Q: What surface of the target does the binder cover?

A: The target is a tRNA uridine(34) hydroxylase N-terminal domain-containing protein from Mesangiospermae, possibly just one domain of it. The binder, a three-helix miniprotein of 70 residues, lies across a set of strands bearing hydrophobic, polar and basic side chains, and reaches the helices and loops beside them. Every structure and outcome discussed here comes from computational prediction, not measurement.

Q: The target sequence is: MAASESPTEGGDGAGVLLYYKYAPVPDIPSLVHFYESNCRSLALLGRVRIAPDGVNVTVGGSMPSLEKHIAAVKSMSLFEGTDFKLASCDHPSDDKIAKECGFTSLSIRVVKVLHWRYKMRNSISLY

The starting binder is: GRRELIEAALAVFEEMLREYSENSGVKISSEAIREAVRRFERALKRLSPGWGPEAIGHFIDNFFESVVEQ

Co-folded model of the target and the binder:
């Protein structure tokens, strides 16, 4: 554990990545294994939800790790056309945002249907 | 505009917490709800430039789960 406090704590700080894709997911167990392996090896934390009708991801970690995650996800045809929303957290106070979002652990869940709550959809679409 | 979208998202998030508190058998105090909404507001304002309503909706779901699973 030598410390290396890695010299990288200065330049390419942390980020948060959000993306989702509505598409049939034919092999949910394989996709779960991909997310478990990839996110663990990249030290990404956050939430991944996988359903037969799609995938929803919000994760945080270092910017280089997030970019590697995006590259791996893009290699899968399921995610063709996905819009990856990557936000850099360059200011020291931004590190708290990952903790405040609950990014203290990785949670990968299989759910029956991928869509956000009915009330949210109706409320926001009216605005 | 973006300000109205953020205000709507905050209202939906708070309503989700209050409904959860009423319906699930888990009581969440008004103070805890306000603190969760404040944490959500800070994260949303920092992360969401360029997000549309659907992206914000997915973020609400994940943030809400992080609050109620803790």
């Amino acid at each position: 554990m030598a410390a290396s406090e890695s010299p990288t704590e200065g330049g390419d700080g942390a980020g948060v990545l959000l993306y989702y894709k509505y598409a049939p997911v034919p092999d949910i167990p394989s996709l779960v294994h991909f997310y478990e392996s990839n996110c663990r090896s990249l030290a990404l934390l956050g939430r991944v939800r996988i359903a037969p009708d799609g995938v929803n991801v919000t994760v945080g970690g270092s910017m280089p790790s997030l970019e590697k995650h995006i590259a791996a996800v893009k290699s899968m045809s399921l995610f063709e056309g996905t819009d990856f929303k990557l936000a850099s957290c360059d200011h020291p106070s931004d590190d708290k945002i990952a903790k405040e979002c609950g990014f203290t652990s990785l949670s990968i869940r299989v759910v029956k249907v991928l869509h956000w709550r009915y009330k949210m959809r109706n409320s926001i679409s009216l605005y | 505009g973006r300000r109205e979208l953020i205000e709507a998202a905050l209202a939906v998030f708070e309503e989700m917490l209050r409904e959860y508190s009423e319906n699930s058998g888990v009581k969440i105090s008004s103070e805890a709800i306000r603190e969760a909404v404040r944490r959500f507001e800070r994260a949303l304002k920092r992360l969401s430039p360029g997000w549309g309503p659907e992206a914000i909706g997915h973020f609400i779901d994940n943030f809400f789960e992080s609050v109620v699973e803790q």

Each candidate is compared with its parent, the best design so far. What does E to G at position 4 of the binder do?

A: It is predicted to be neutral, so the parent stays. In helix 1, the binder's E4 rests against target Y127. Glycine hardly reaches that ring, and binder A8 loses its contact with it too, suggesting that these contacts contribute little.

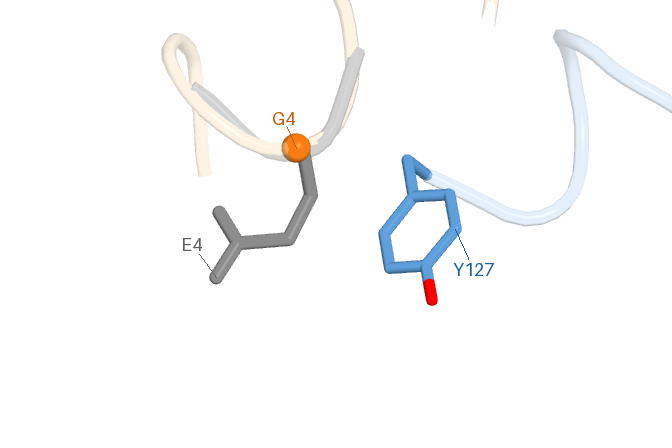
E to G at position 4 near target Y127, with the old side chain gray, the new one orange and target residues blue. Each close-up shows one of several predicted models, with close polar atoms joined by dashes; the discussion ignores those that don't recur across predictions.

Q: And A to N at position 9?

A: That is expected to hurt badly. Binder A9, in helix 1, has no consistent target contact, yet the asparagine candidate cannot be placed reliably. The contacts do not explain this, though asparagine may disturb the helix or its packing.

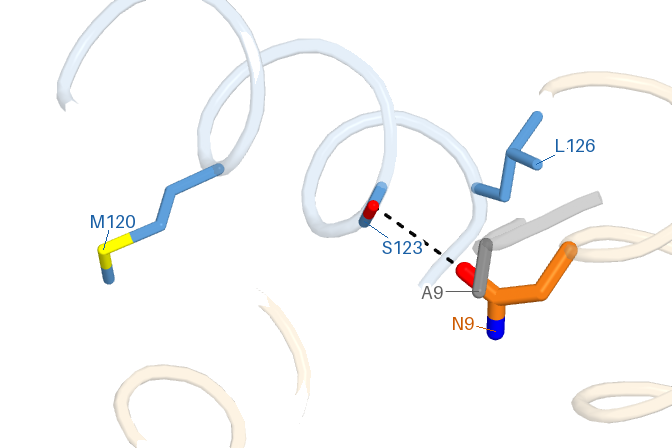
A to N at position 9, with target M120, S123 and L126.

Q: What about A to D at position 43?

A: The change is predicted to be deleterious. Binder A43, in helix 2, only grazes target I97 and C101, and with aspartate the binding arrangement becomes uncertain. A charge may be hard to accommodate beside those nonpolar side chains.

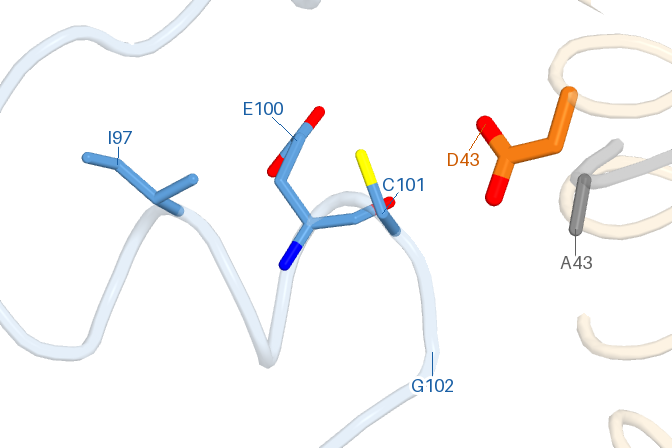
A to D at position 43, with target I97, E100, C101 and G102.

Q: How does E to L at position 4 fare?

A: It is predicted to be neutral and is not kept. Leucine gives up the glutamate's contact with target Y127 and finds no steady replacement. As with glycine, the side chain here seems to matter little.

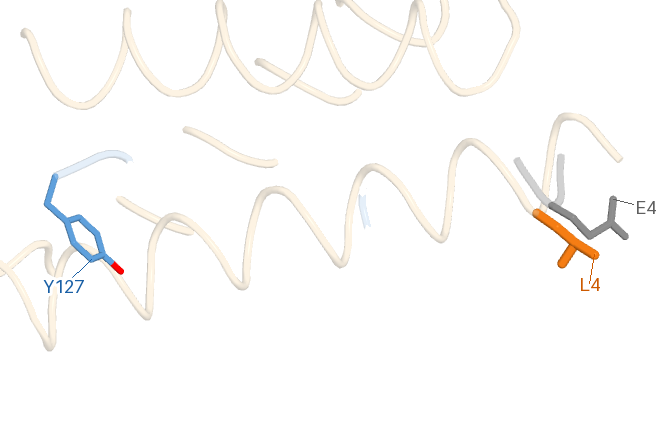
E to L at position 4, beside target Y127.

Q: What happens with N to R at position 62?

A: This is predicted to be beneficial, and the candidate becomes the parent. In helix 3, binder N62 touches target R47 and T58 and hydrogen-bonds to N56 and T58. Arginine keeps all but the T58 hydrogen bond and also reaches target R49, despite their like charges. Meanwhile binder E65 gains salt bridges to target R47 and R117. The wider contact and added pairing may outweigh the repulsion.

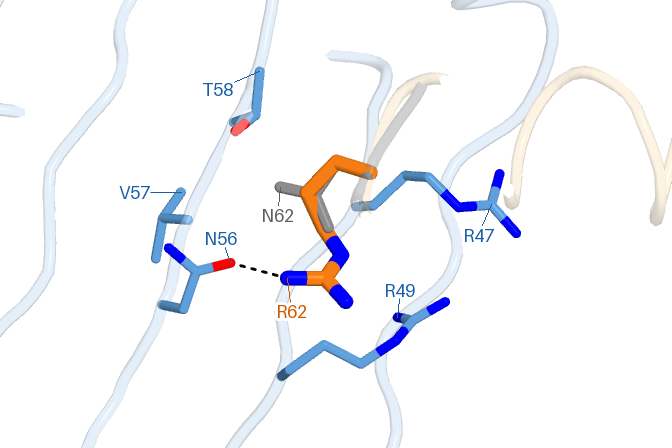
N to R at position 62, with target R47, R49, N56 and T58.

Q: And R to E at position 46?

A: It is predicted to be strongly deleterious. Binder R46, in helix 2, forms a salt bridge with target D94 and lies against I97. Glutamate retains only the I97 contact, and binder E65 loses its bridge to target R117. Placing a negative charge near D94 probably turns attraction into repulsion.

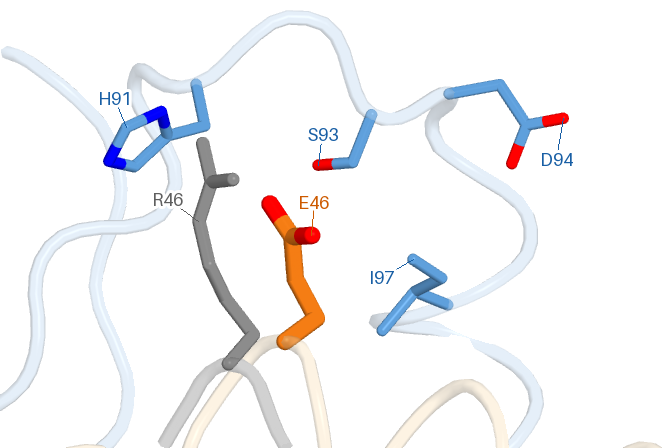
R to E at position 46, with target D94 and I97.

Q: What does E to K at position 65 do?

A: It is expected to hurt greatly. From helix 3, binder E65 pairs with target R47, R49 and R117, whereas the lysine candidate has no dependable placement. A positive charge is likely unwelcome where an acid meets those arginines.

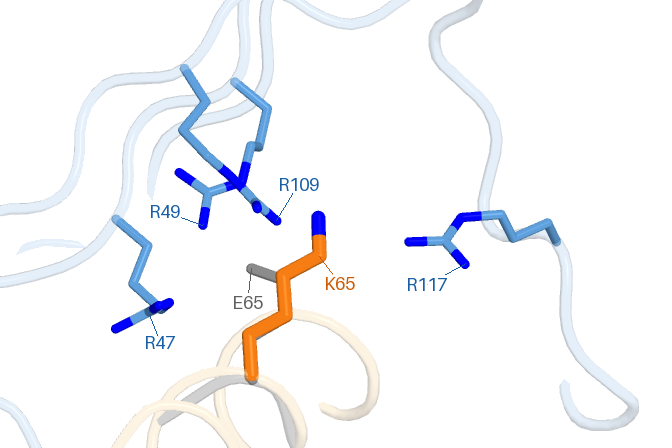
E to K at position 65, overlaid on the parent's pose, with target R47, R49, R109 and R117.

Q: How about R to N at position 42?

A: The change is predicted to be neutral, leaving the parent as it is. Binder R42, in helix 2, forms a salt bridge with target E100, while asparagine just brushes I97 and E100. That bridge appears dispensable.

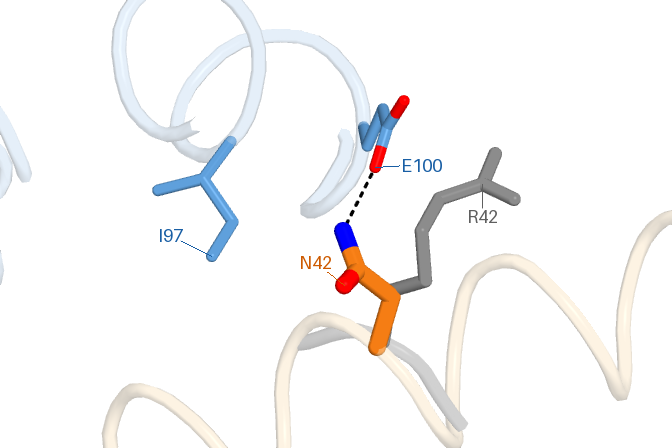
R to N at position 42, with target I97 and E100.

Q: And R to E at position 42?

A: That is predicted to be strongly deleterious. Glutamate lies against target I97 without the bridge to E100, and binder E65 loses its pairing with target R47. Since asparagine also drops the E100 bridge at no evident cost, the likelier problem is putting an acid near another acid.

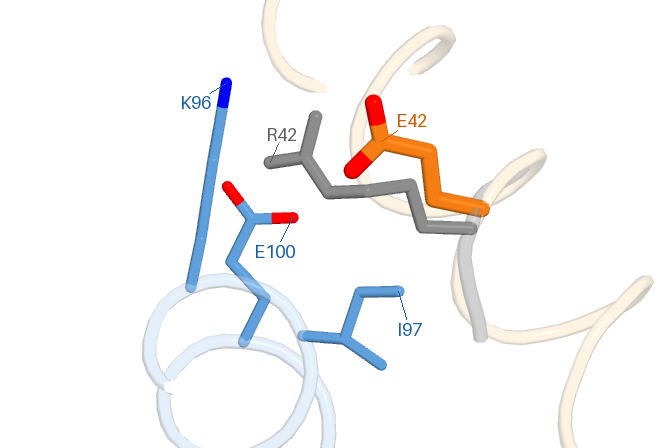
R to E at position 42, with target K96, I97 and E100.

Q: What comes of E to W at position 54?

A: It is expected to hurt severely. Binder E54, early in helix 3, sits against target Y20 and hydrogen-bonds to Y22. With tryptophan, no reliable complex emerges. The large ring may not fit, and it cannot accept a hydrogen bond as a carboxylate does.

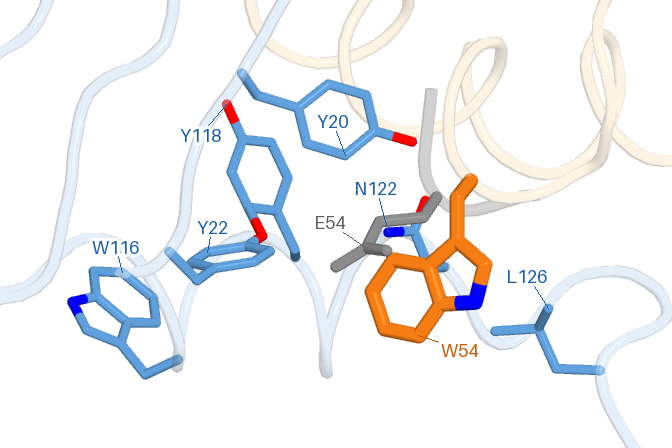
E to W at position 54, with target Y20, Y22 and W116.

Q: What about A to D at position 55?

A: This is expected to help, and it joins R62 in the parent. Binder A55, in helix 3, touches only target K85. Aspartate forms a salt bridge with that lysine, contacts target L18 and Y20, and hydrogen-bonds to Y20, so its charge seems well provided with partners. Elsewhere, binder M16 meets target R117, and the backbone of binder G50 hydrogen-bonds to K85. These gains apparently outweigh losing the bridges from binder R46 and E65 to target D94 and R47, and binder F63's contact with target E100.

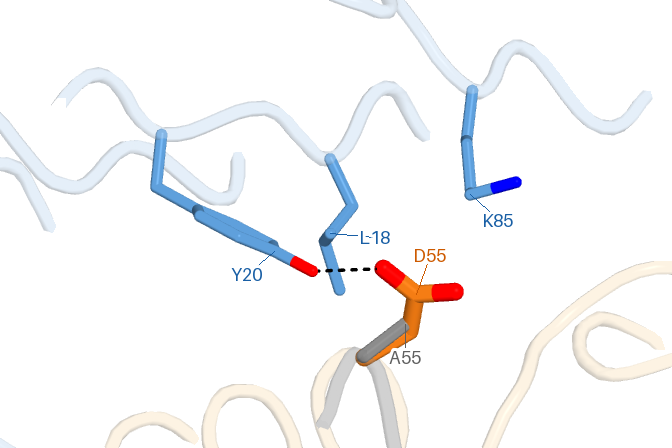
A to D at position 55, with target L18, Y20 and K85.

Q: How does E to Y at position 65 turn out?

A: It is predicted to be highly deleterious. In this parent, binder E65 pairs with target R49, and with tyrosine the binder's position is uncertain. Together with the lysine result, this suggests that the site needs a negative charge.

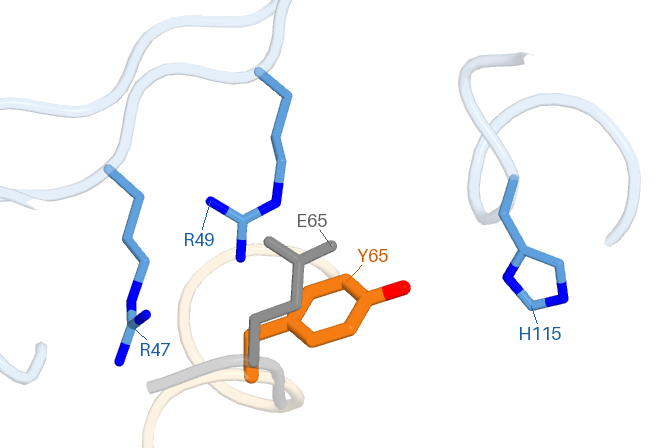
E to Y at position 65, with target R47, R49 and H115.

Q: And R to N at position 62, restoring the starting residue?

A: The reversal is expected to hurt a great deal. Asparagine still touches target R47 and T58 and hydrogen-bonds to T58, but lacks arginine's contact with R49 and hydrogen bond to N56. Binder F59 also loses target L18, although binder D55, H58 and F63 gain contacts. Arginine's reach seems to matter in this parent too.

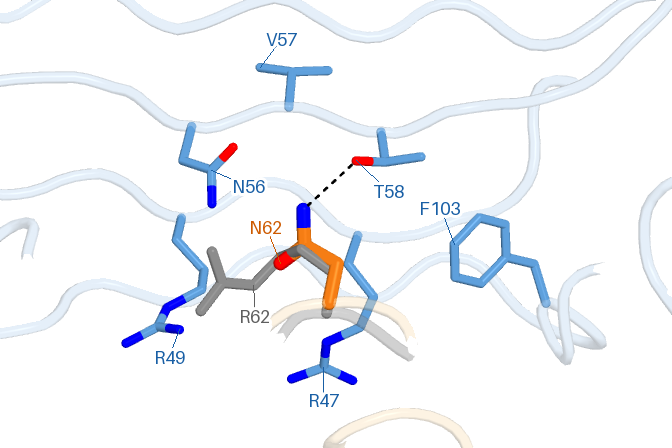
R to N at position 62, with target R47, R49, N56, T58 and F103.

Q: What does D to V at position 61 do?

A: It is predicted to be strongly deleterious. Binder D61, in helix 3, forms a salt bridge with target R117. Valine leans on target W116 instead, and the binder shifts, trading contacts along helices 1 and 2. Binder M16, for example, moves from target R117 to Y118. The charge pair may help hold the binder in place.

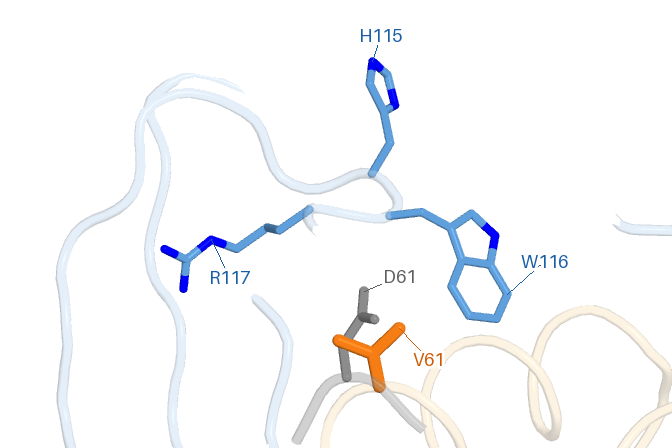
D to V at position 61, with target H115, W116 and R117.

Q: How about E to D at position 69?

A: That is expected to hurt. Binder E69, in the terminal loop, forms salt bridges with target R47, R49 and R109, while aspartate scarcely reaches R47. Contacts also rearrange along helix 2, where binder R46 regains target D94 and leaves C89. The charge is unchanged, so the shorter side chain is the probable cause.

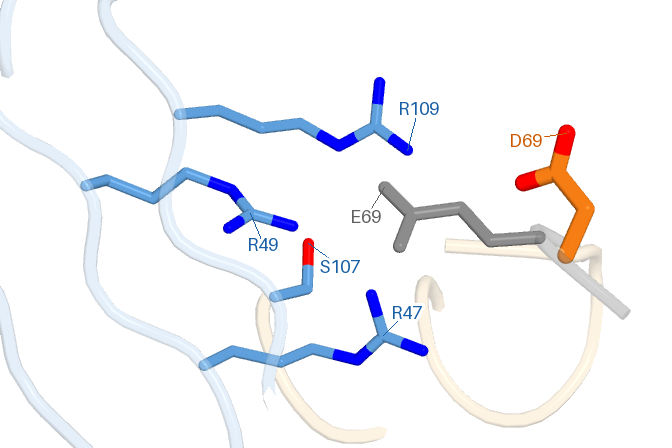
E to D at position 69, with target R47, R49 and R109.

Q: And S to D at position 66?

A: It is predicted to be beneficial and is carried forward with D55 and R62. Binder S66, in helix 3, hydrogen-bonds to the backbone of target G102 and touches F103. Aspartate stays against F103, forms a salt bridge with target R47, and hydrogen-bonds to both backbone and side chain of T104. Binder R39 also gains contact with target E100 and a hydrogen bond to the G102 backbone. A carboxylate seems to suit this spot between an arginine and a loop offering hydrogen-bond donors.

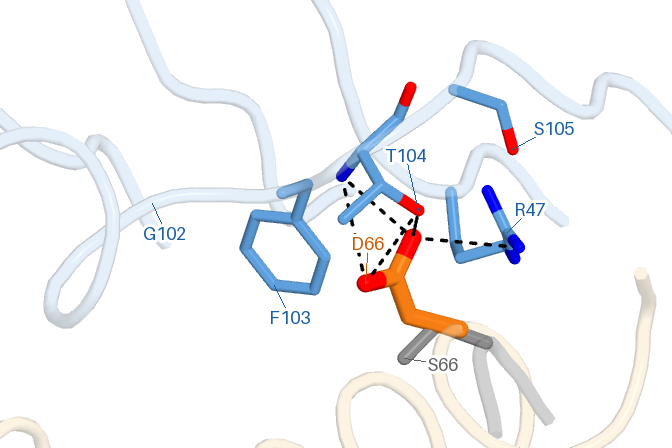
S to D at position 66, with target R47, G102, F103 and T104.

Q: What does E to Y at position 65 do in this parent?

A: Again it is expected to hurt badly. Glutamate lies against target R47 and pairs with R49, whereas tyrosine only skims them. Binder H58 and R62 gain contacts, but binder A43 and L47 leave target C101, and binder R39 loses its bond to target G102. The new acid next door apparently cannot stand in for E65.

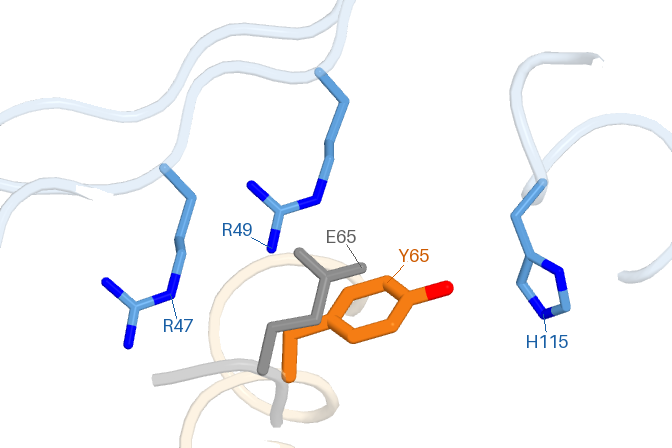
E to Y at position 65, near target R47, R49 and H115.

Q: And D to V at position 61 in this parent?

A: It is predicted to be strongly deleterious here too. The salt bridge to target R117 disappears, valine makes only glancing contact with target N56 and W116, and binder A43 loses target C101. The missing bridge is common to both valine candidates, making it the likeliest explanation.

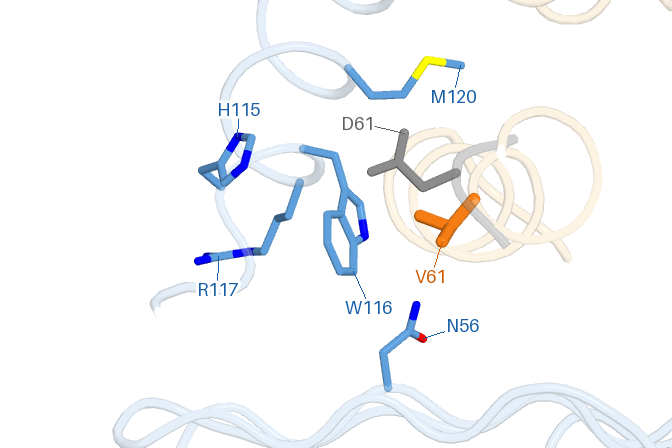
D to V at position 61, with target N56, W116 and R117.

Q: Which design comes out best overall?

A: The one combining A to D at position 55, N to R at position 62 and S to D at position 66. Together these changes are expected to help greatly relative to the start, and the interface is predicted with confidence. Its sequence is: GRRELIEAALAVFEEMLREYSENSGVKISSEAIREAVRRFERALKRLSPGWGPEDIGHFIDRFFEDVVEQ

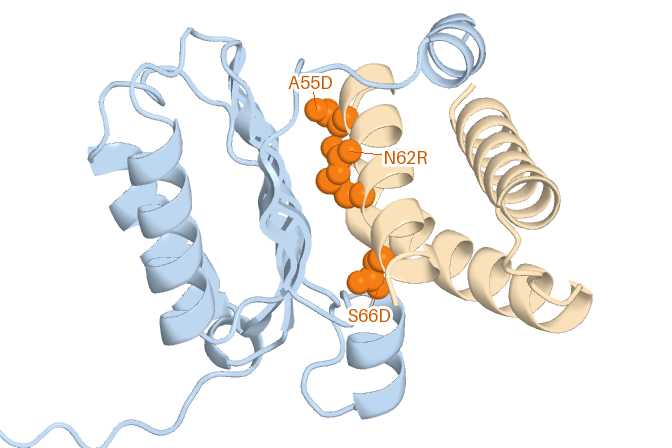
The whole final complex, with the target pale blue, the binder pale orange and the side chains that differ from the start as orange spheres.

Q: What does this target want from a binder?

A: The predictions favor well-placed acids along helix 3 and the loop after it. Binder D55 meets target K85 and Y20, D61 meets target R117, E65 meets target R49, and D66 meets target R47 and T104. Position 69 does better with glutamate, which is long enough to reach target R47, R49 and R109. Charge alone is an incomplete guide, however, since arginine is favored over asparagine at position 62 even beside target R49.

Binder H58 also hydrogen-bonds to target Y22 and N56, and binder L47, W51 and F59 provide hydrophobic contact, though no candidate tests these positions. Position 4 tolerates glycine or leucine, and position 42 tolerates asparagine.

The predictions argue against acids at binder positions 42, 43 and 46, which face the target stretch containing D94, I97 and E100. They also disfavor asparagine in place of the small A9, a bulky tryptophan in place of the hydrogen-bonding E54, and giving up the negative charge at position 61 or 65.